Engineer: What surface does this nanobody cover on its target, a helix-turn-helix transcriptional regulator?

The target is: MQHRNLRAEMAREGITMVDLANFLNVRYATVNEKVNGKYRFYYDEALKIKNRFFPNQSLEYLFANDDSQSNTKESESHDYSAVR

The starting nanobody is: EVQLVESGGGVVQPGGSLRLSCAASGFTISSFRMSWVRQAPGKGPEWVSSILGSSGIGLYADSVKGRFTISRDNSKNTLYLQMNSLRPEDTALYYCARDLVENLEIDYDYSSQGTLVTVSS

In silico complex, binder last:
């Protein structure tokens, strides 16, 4: 699933696929496929969703790729020269 | 016991305004997404508007966007629908519902009996 964070935030706020379809003026099936990662959101669509429904969340967080899993290690202490 | 009691329906001319109220008991309305739904004679139910529980963002069907405003008064545990610029096609039985949202889909677990709005010239 390509947009796990978006789905989580939608669930938290009680926003449905139909809500997004209506807001973006697109068919339900199209939104469902985009939220599930079959098709990409256009940049303007992603920005509209963020600005309307999730103003306190970054676009990067909401639409991040969904293949992340927790690394088993905590972040080590960093100095200014470390690769991130 | 969960109850939703609506009021404010009536007969109005095209271009007129009405405000519907939905008094909730047995739960706190700001904890739930709430909806207005209407059913015109001879048709199935049509979603009109919803208000999100935590954020209070209002959502609207295209047919009513710009004319209707959903709101709530948490101190009175009451949901409202302000309907302006009414048209004959807005004639319907209007009822409020408490939304259950699961898996990004909506279901209505409680609804009111409805109040009739008639828009005729």

Analyst: It covers a helix bearing Arg7 to Glu13, the loop from Gly14 to Thr16, and the helical residues Met17, Asp19, Tyr28, Arg52 and Phe53. Numbering is sequential along each chain, without an antibody scheme. All structures and outcomes here are computed predictions, untested by experiment.

Engineer: Each trial mutates the incumbent, the best binder so far. What does Glu105 to Tyr do?

Analyst: It scores below the starting design. Glu105 hydrogen-bonds to target Tyr28, whereas the tyrosine variant cannot be placed reliably. A carboxylate probably suits that hydroxyl better than a bulky ring does.

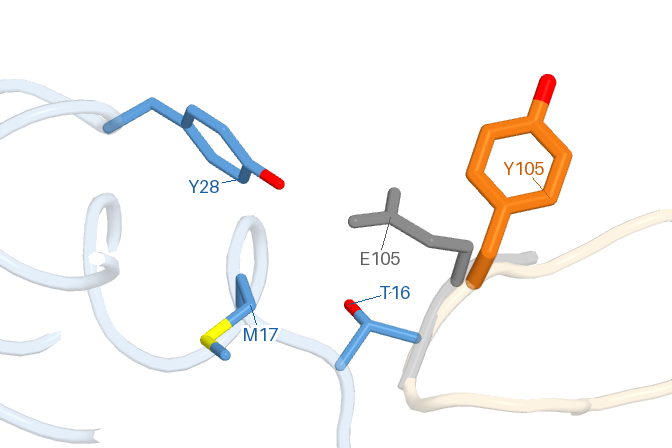
Glu105 to Tyr, with the old side chain gray, the new one orange, and target Thr16, Met17 and Tyr28 blue. In every panel, a dashed line is a polar contact in that particular model; the discussion ignores those that don't recur across predictions.

Engineer: And Arg33 to Leu?

Analyst: That is predicted to destabilize the complex. Arg33 forms a salt bridge with target Asp19 and a hydrogen bond to the backbone of target Gly14. Leucine's side chain can make neither, which may explain why the pose becomes uncertain.

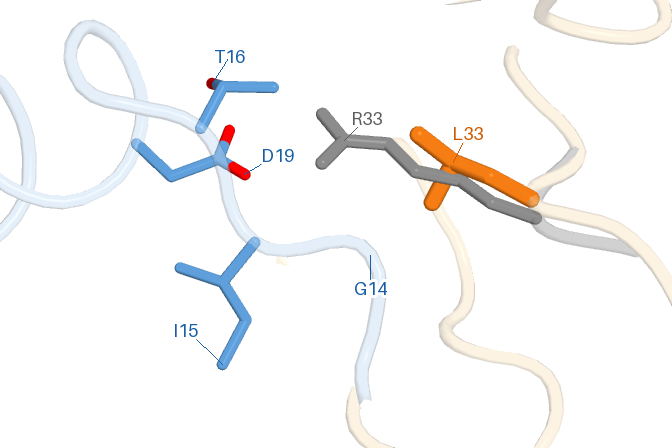
Arg33 to Leu, overlaid on the earlier pose near target Gly14 and Asp19.

Engineer: What about Leu104 to Ile?

Analyst: By the model, it is less likely to bind. Leu104 rests against target Arg7, Met10, Ala11 and Met17, and shares a backbone hydrogen bond with that Met17. Isoleucine gives no dependable pose; perhaps branching next to the backbone fits poorly here.

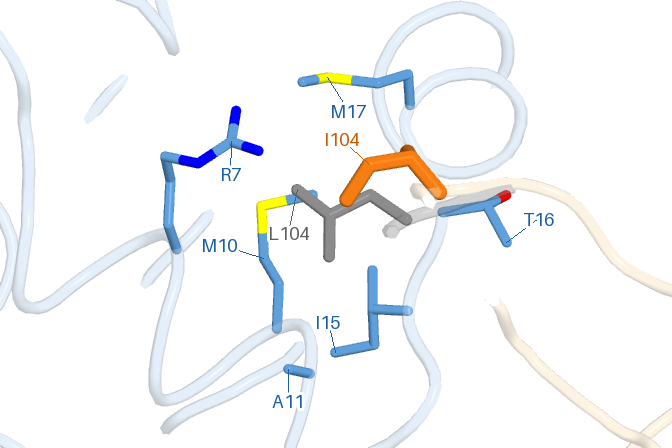
Leu104 to Ile beside target Arg7, Met10, Ala11 and Met17.

Engineer: How does Ile57 to Tyr fare?

Analyst: It scores below the incumbent. Ile57 lies against target Arg52 and Phe53, and tyrosine may be too large for that spot, though its own placement is unclear.

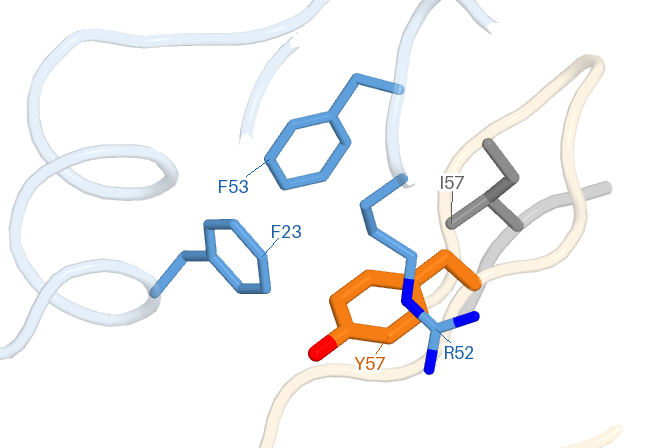
Ile57 to Tyr beside target Phe23, Arg52 and Phe53.

Engineer: Val101 to Ser?

Analyst: The mutation is predicted to destabilize the complex. Valine touches Gly14 and Thr16 in the target's loop, while serine leaves the docking unsettled. Its hydroxyl might lose water there without finding a partner.

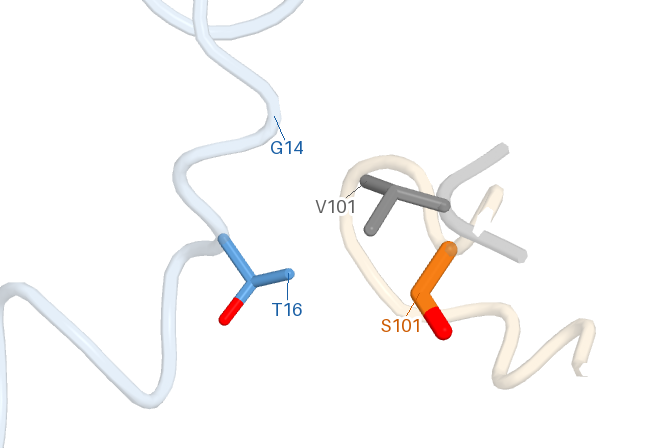
Val101 to Ser near target Gly14 and Thr16.

Engineer: What happens with Leu104 to Phe?

Analyst: It scores above the starting design and becomes the incumbent. Phenylalanine keeps leucine's contacts, including the backbone bond, and also reaches target Thr16. The broad ring plausibly covers this largely nonpolar patch more fully. Elsewhere, binder Ser55 gains a backbone hydrogen bond to target Glu13, while binder Ser54 loses a hydrogen bond to it.

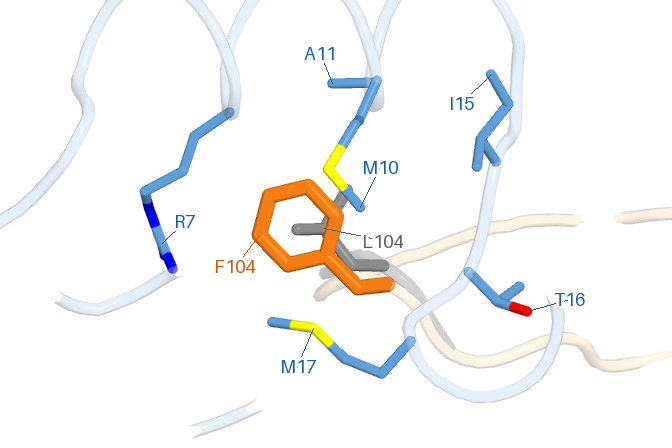
Leu104 to Phe among target Arg7, Met10, Ala11, Thr16 and Met17.

Engineer: And Ile57 to Thr?

Analyst: That scores far below the incumbent. Isoleucine's contact with target Arg52 and Phe53 gives way to an uncertain pose. Threonine is similarly branched but smaller and polar, so together with tyrosine it suggests a need for a medium-sized hydrocarbon.

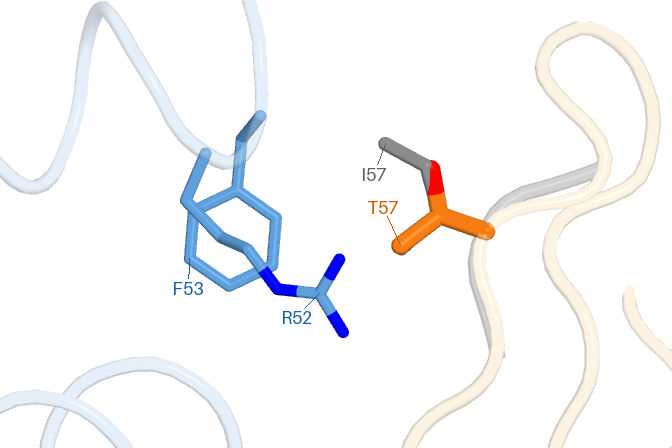
Ile57 to Thr beside target Arg52 and Phe53.

Engineer: What does Phe104 to Glu do?

Analyst: It makes binding less likely, by the model. The ring covers the patch around target Met10, Ala11 and Met17, and glutamate yields no trustworthy arrangement. Burying a charge there is probably costly, even with target Arg7 nearby.

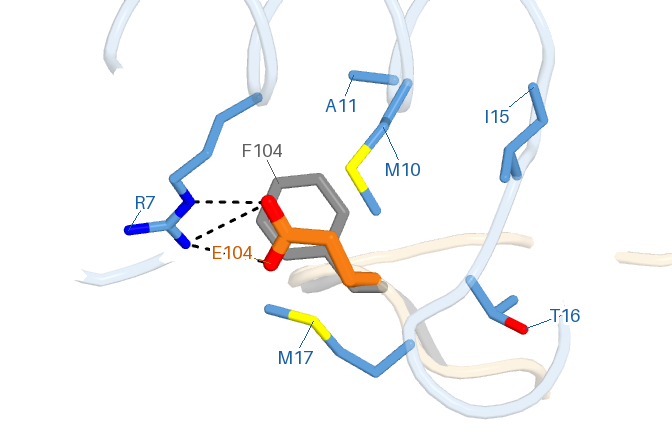
Phe104 to Glu among target Arg7, Met10, Ala11 and Met17.

Engineer: Leu52 to Ala?

Analyst: This is predicted to destabilize the complex greatly. Binder Leu52 sits against target Ile15, and with alanine the binder has no clear placement. A methyl group is presumably too short to maintain that hydrophobic contact.

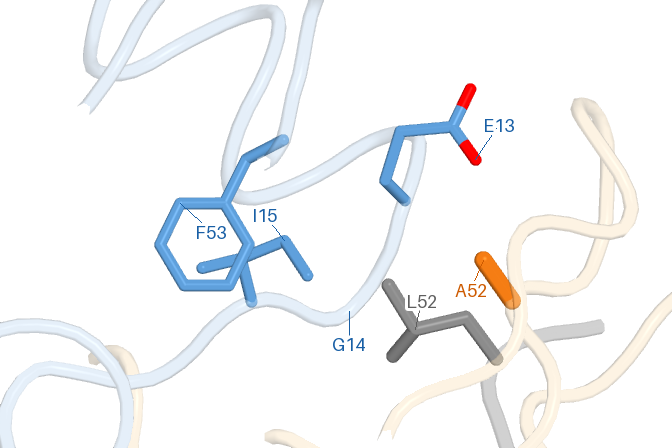
Leu52 to Ala near target Glu13, Ile15 and Phe53.

Engineer: How about Ser55 to His?

Analyst: The variant scores far below the incumbent. Ser55 hydrogen-bonds to target Glu13 through both backbone and side chain. Histidine's contacts are uncertain, but its ring may crowd a place where a small hydroxyl fits.

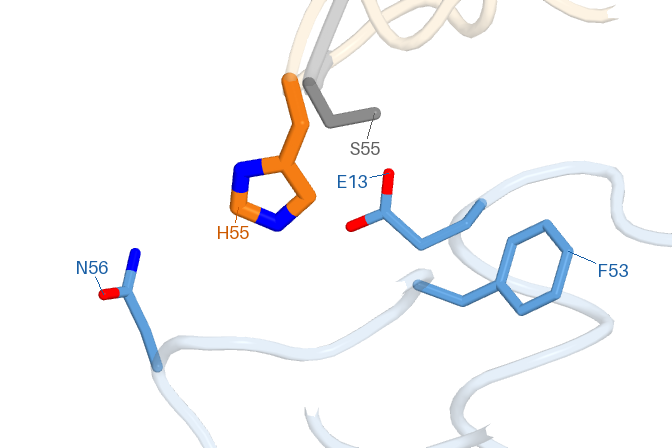
Ser55 to His near target Glu13, Phe53 and Asn56.

Engineer: And Leu52 to Tyr?

Analyst: By the model, binding is much less likely. Leucine's fit against target Ile15 is replaced by no reliable pose. The longer, polar-tipped ring may be hard to accommodate.

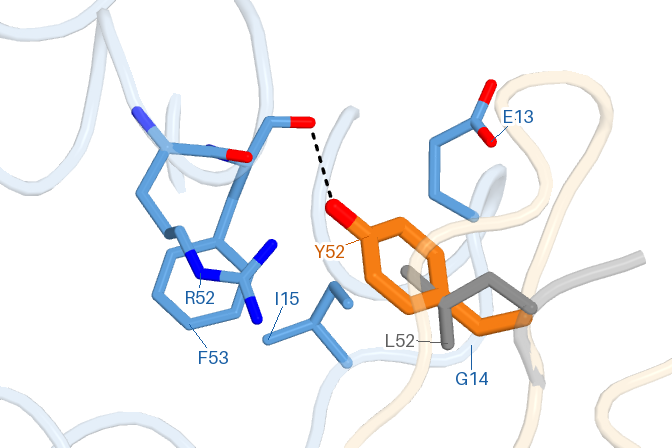
Leu52 to Tyr near target Glu13, Ile15, Arg52 and Phe53.

Engineer: What comes of Gly58 to Trp?

Analyst: It scores below the incumbent. Either residue makes a backbone hydrogen bond to target Arg52, so the contacts do not explain the drop.

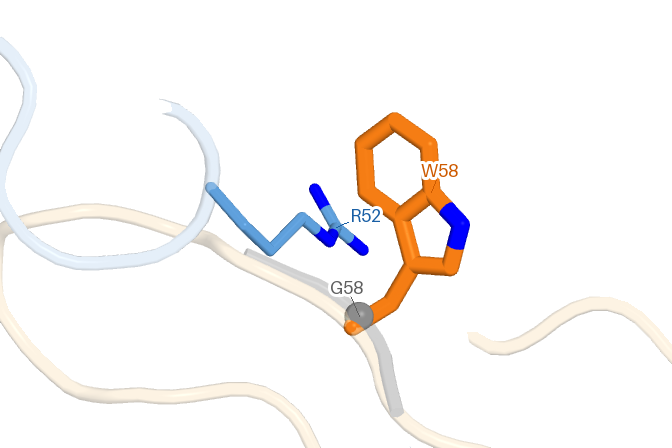
Gly58 to Trp beside target Arg52.

Engineer: Leu52 to His?

Analyst: A large destabilization of the complex is predicted, and the pose is in doubt. Polar imidazole is probably a poor substitute for leucine against the hydrocarbon of target Ile15.

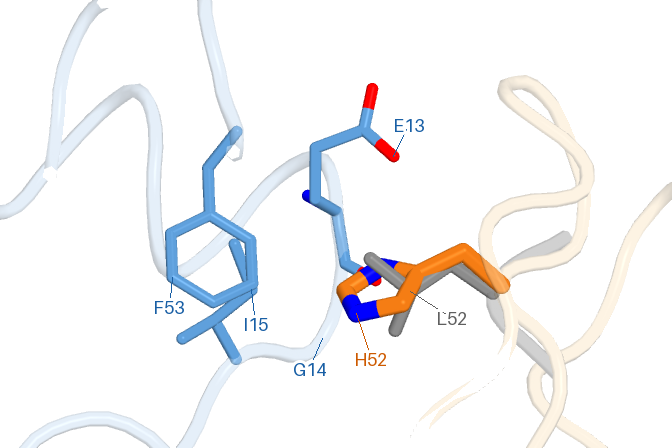
Leu52 to His, overlaid on the earlier pose near target Glu13, Ile15 and Phe53.

Engineer: How does Val101 to Ala fare?

Analyst: It is predicted to stabilize the complex, and joins Phe104 in the incumbent. Alanine still touches target Gly14 but leaves target Thr16. Binder Arg33 now also rests on that glycine, and the backbones of binder Gly53 and Ser54 gain hydrogen bonds to target Glu13, although binder Leu59 loses contact with target Phe53. A smaller side chain may let the loops settle closer, provided it is nonpolar, as the serine trial suggests.

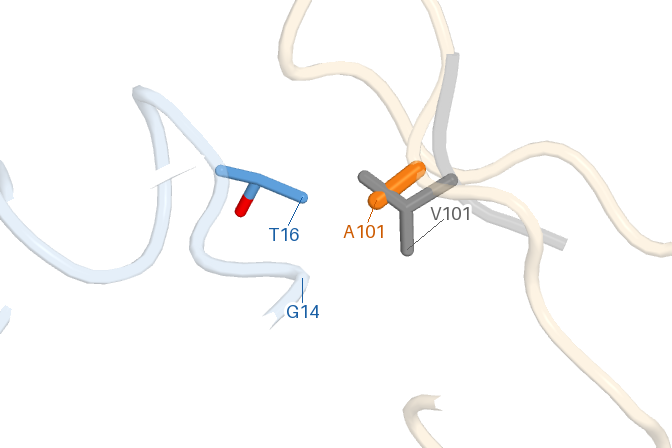
Val101 to Ala near target Gly14 and Thr16.

Engineer: What about Gly53 to Lys?

Analyst: It scores above the incumbent and is carried forward. Lysine keeps the backbone-to-backbone bond with target Glu13, lies against that residue, and adds a hydrogen bond to the backbone of target Ala11. Its length plausibly brings the amine to a carbonyl near the helix end. Binder Leu59 also regains target Phe53. In exchange, binder Arg33 stops resting on target Gly14, binder Phe104 leaves target Thr16, and binder Ser54 bonds to target Glu13 only through its backbone.

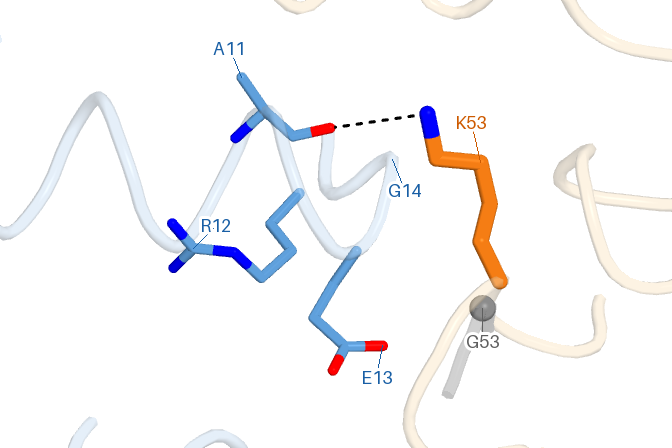
Gly53 to Lys beside target Ala11, Arg12, Glu13 and Gly14.

Engineer: And Leu52 to Phe?

Analyst: The model makes it less likely to bind. Leucine now contacts target Glu13 and Ile15; phenylalanine keeps both and adds target Asp19 and Phe53. Wider contact need not mean a better fit, and the ring may strain its surroundings.

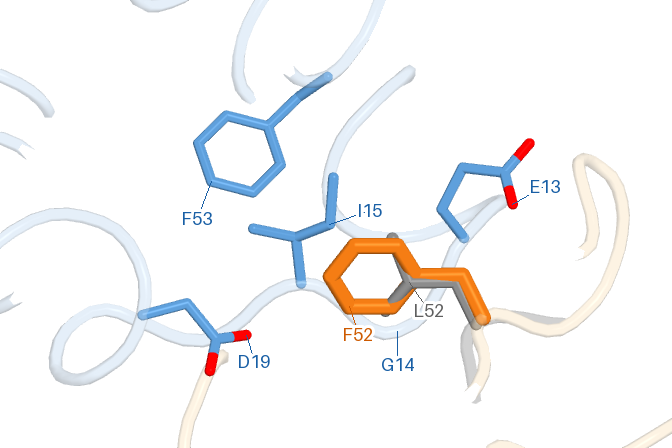
Leu52 to Phe among target Glu13, Ile15, Asp19 and Phe53.

Engineer: Which design stands highest overall?

Analyst: The one combining Leu104 to Phe, Val101 to Ala and Gly53 to Lys. It scores far above the start, with moderate confidence in its predicted interface.

Its sequence is: EVQLVESGGGVVQPGGSLRLSCAASGFTISSFRMSWVRQAPGKGPEWVSSILKSSGIGLYADSVKGRFTISRDNSKNTLYLQMNSLRPEDTALYYCARDLAENFEIDYDYSSQGTLVTVSS

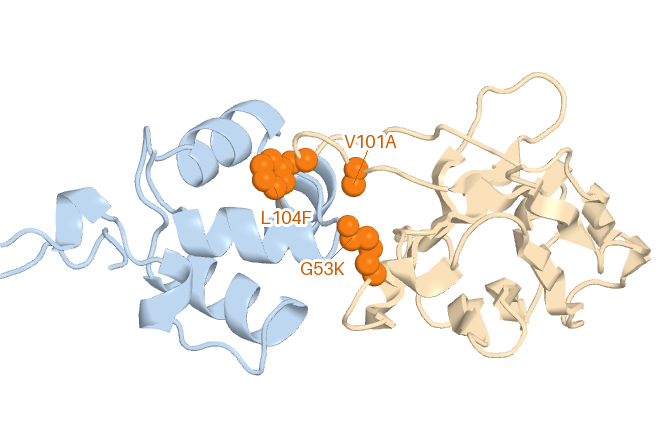
The final complex, with the target pale blue, the binder pale orange, and binder Lys53, Ala101 and Phe104 as orange spheres.

Engineer: So what does this target want from a binder?

Analyst: The predictions favor nonpolar side chains of particular sizes: binder Phe104 on the patch around target Met10 and Met17, binder Leu52 on target Ile15, binder Ile57 on target Phe53, and a small binder Ala101 over target Gly14.

They also favor polar partners around these: binder Arg33 for target Asp19, binder Glu105 for target Tyr28, and binder Lys53 through Ser55 for target Glu13, with the lysine reaching the backbone of target Ala11.

On the binder, they argue most strongly against alanine or polar rings at 52, histidine at 55 and threonine at 57. They also disfavor leucine at 33, phenylalanine at 52, tyrosine at 57 or 105, tryptophan at 58, serine at 101, and isoleucine or glutamate at 104.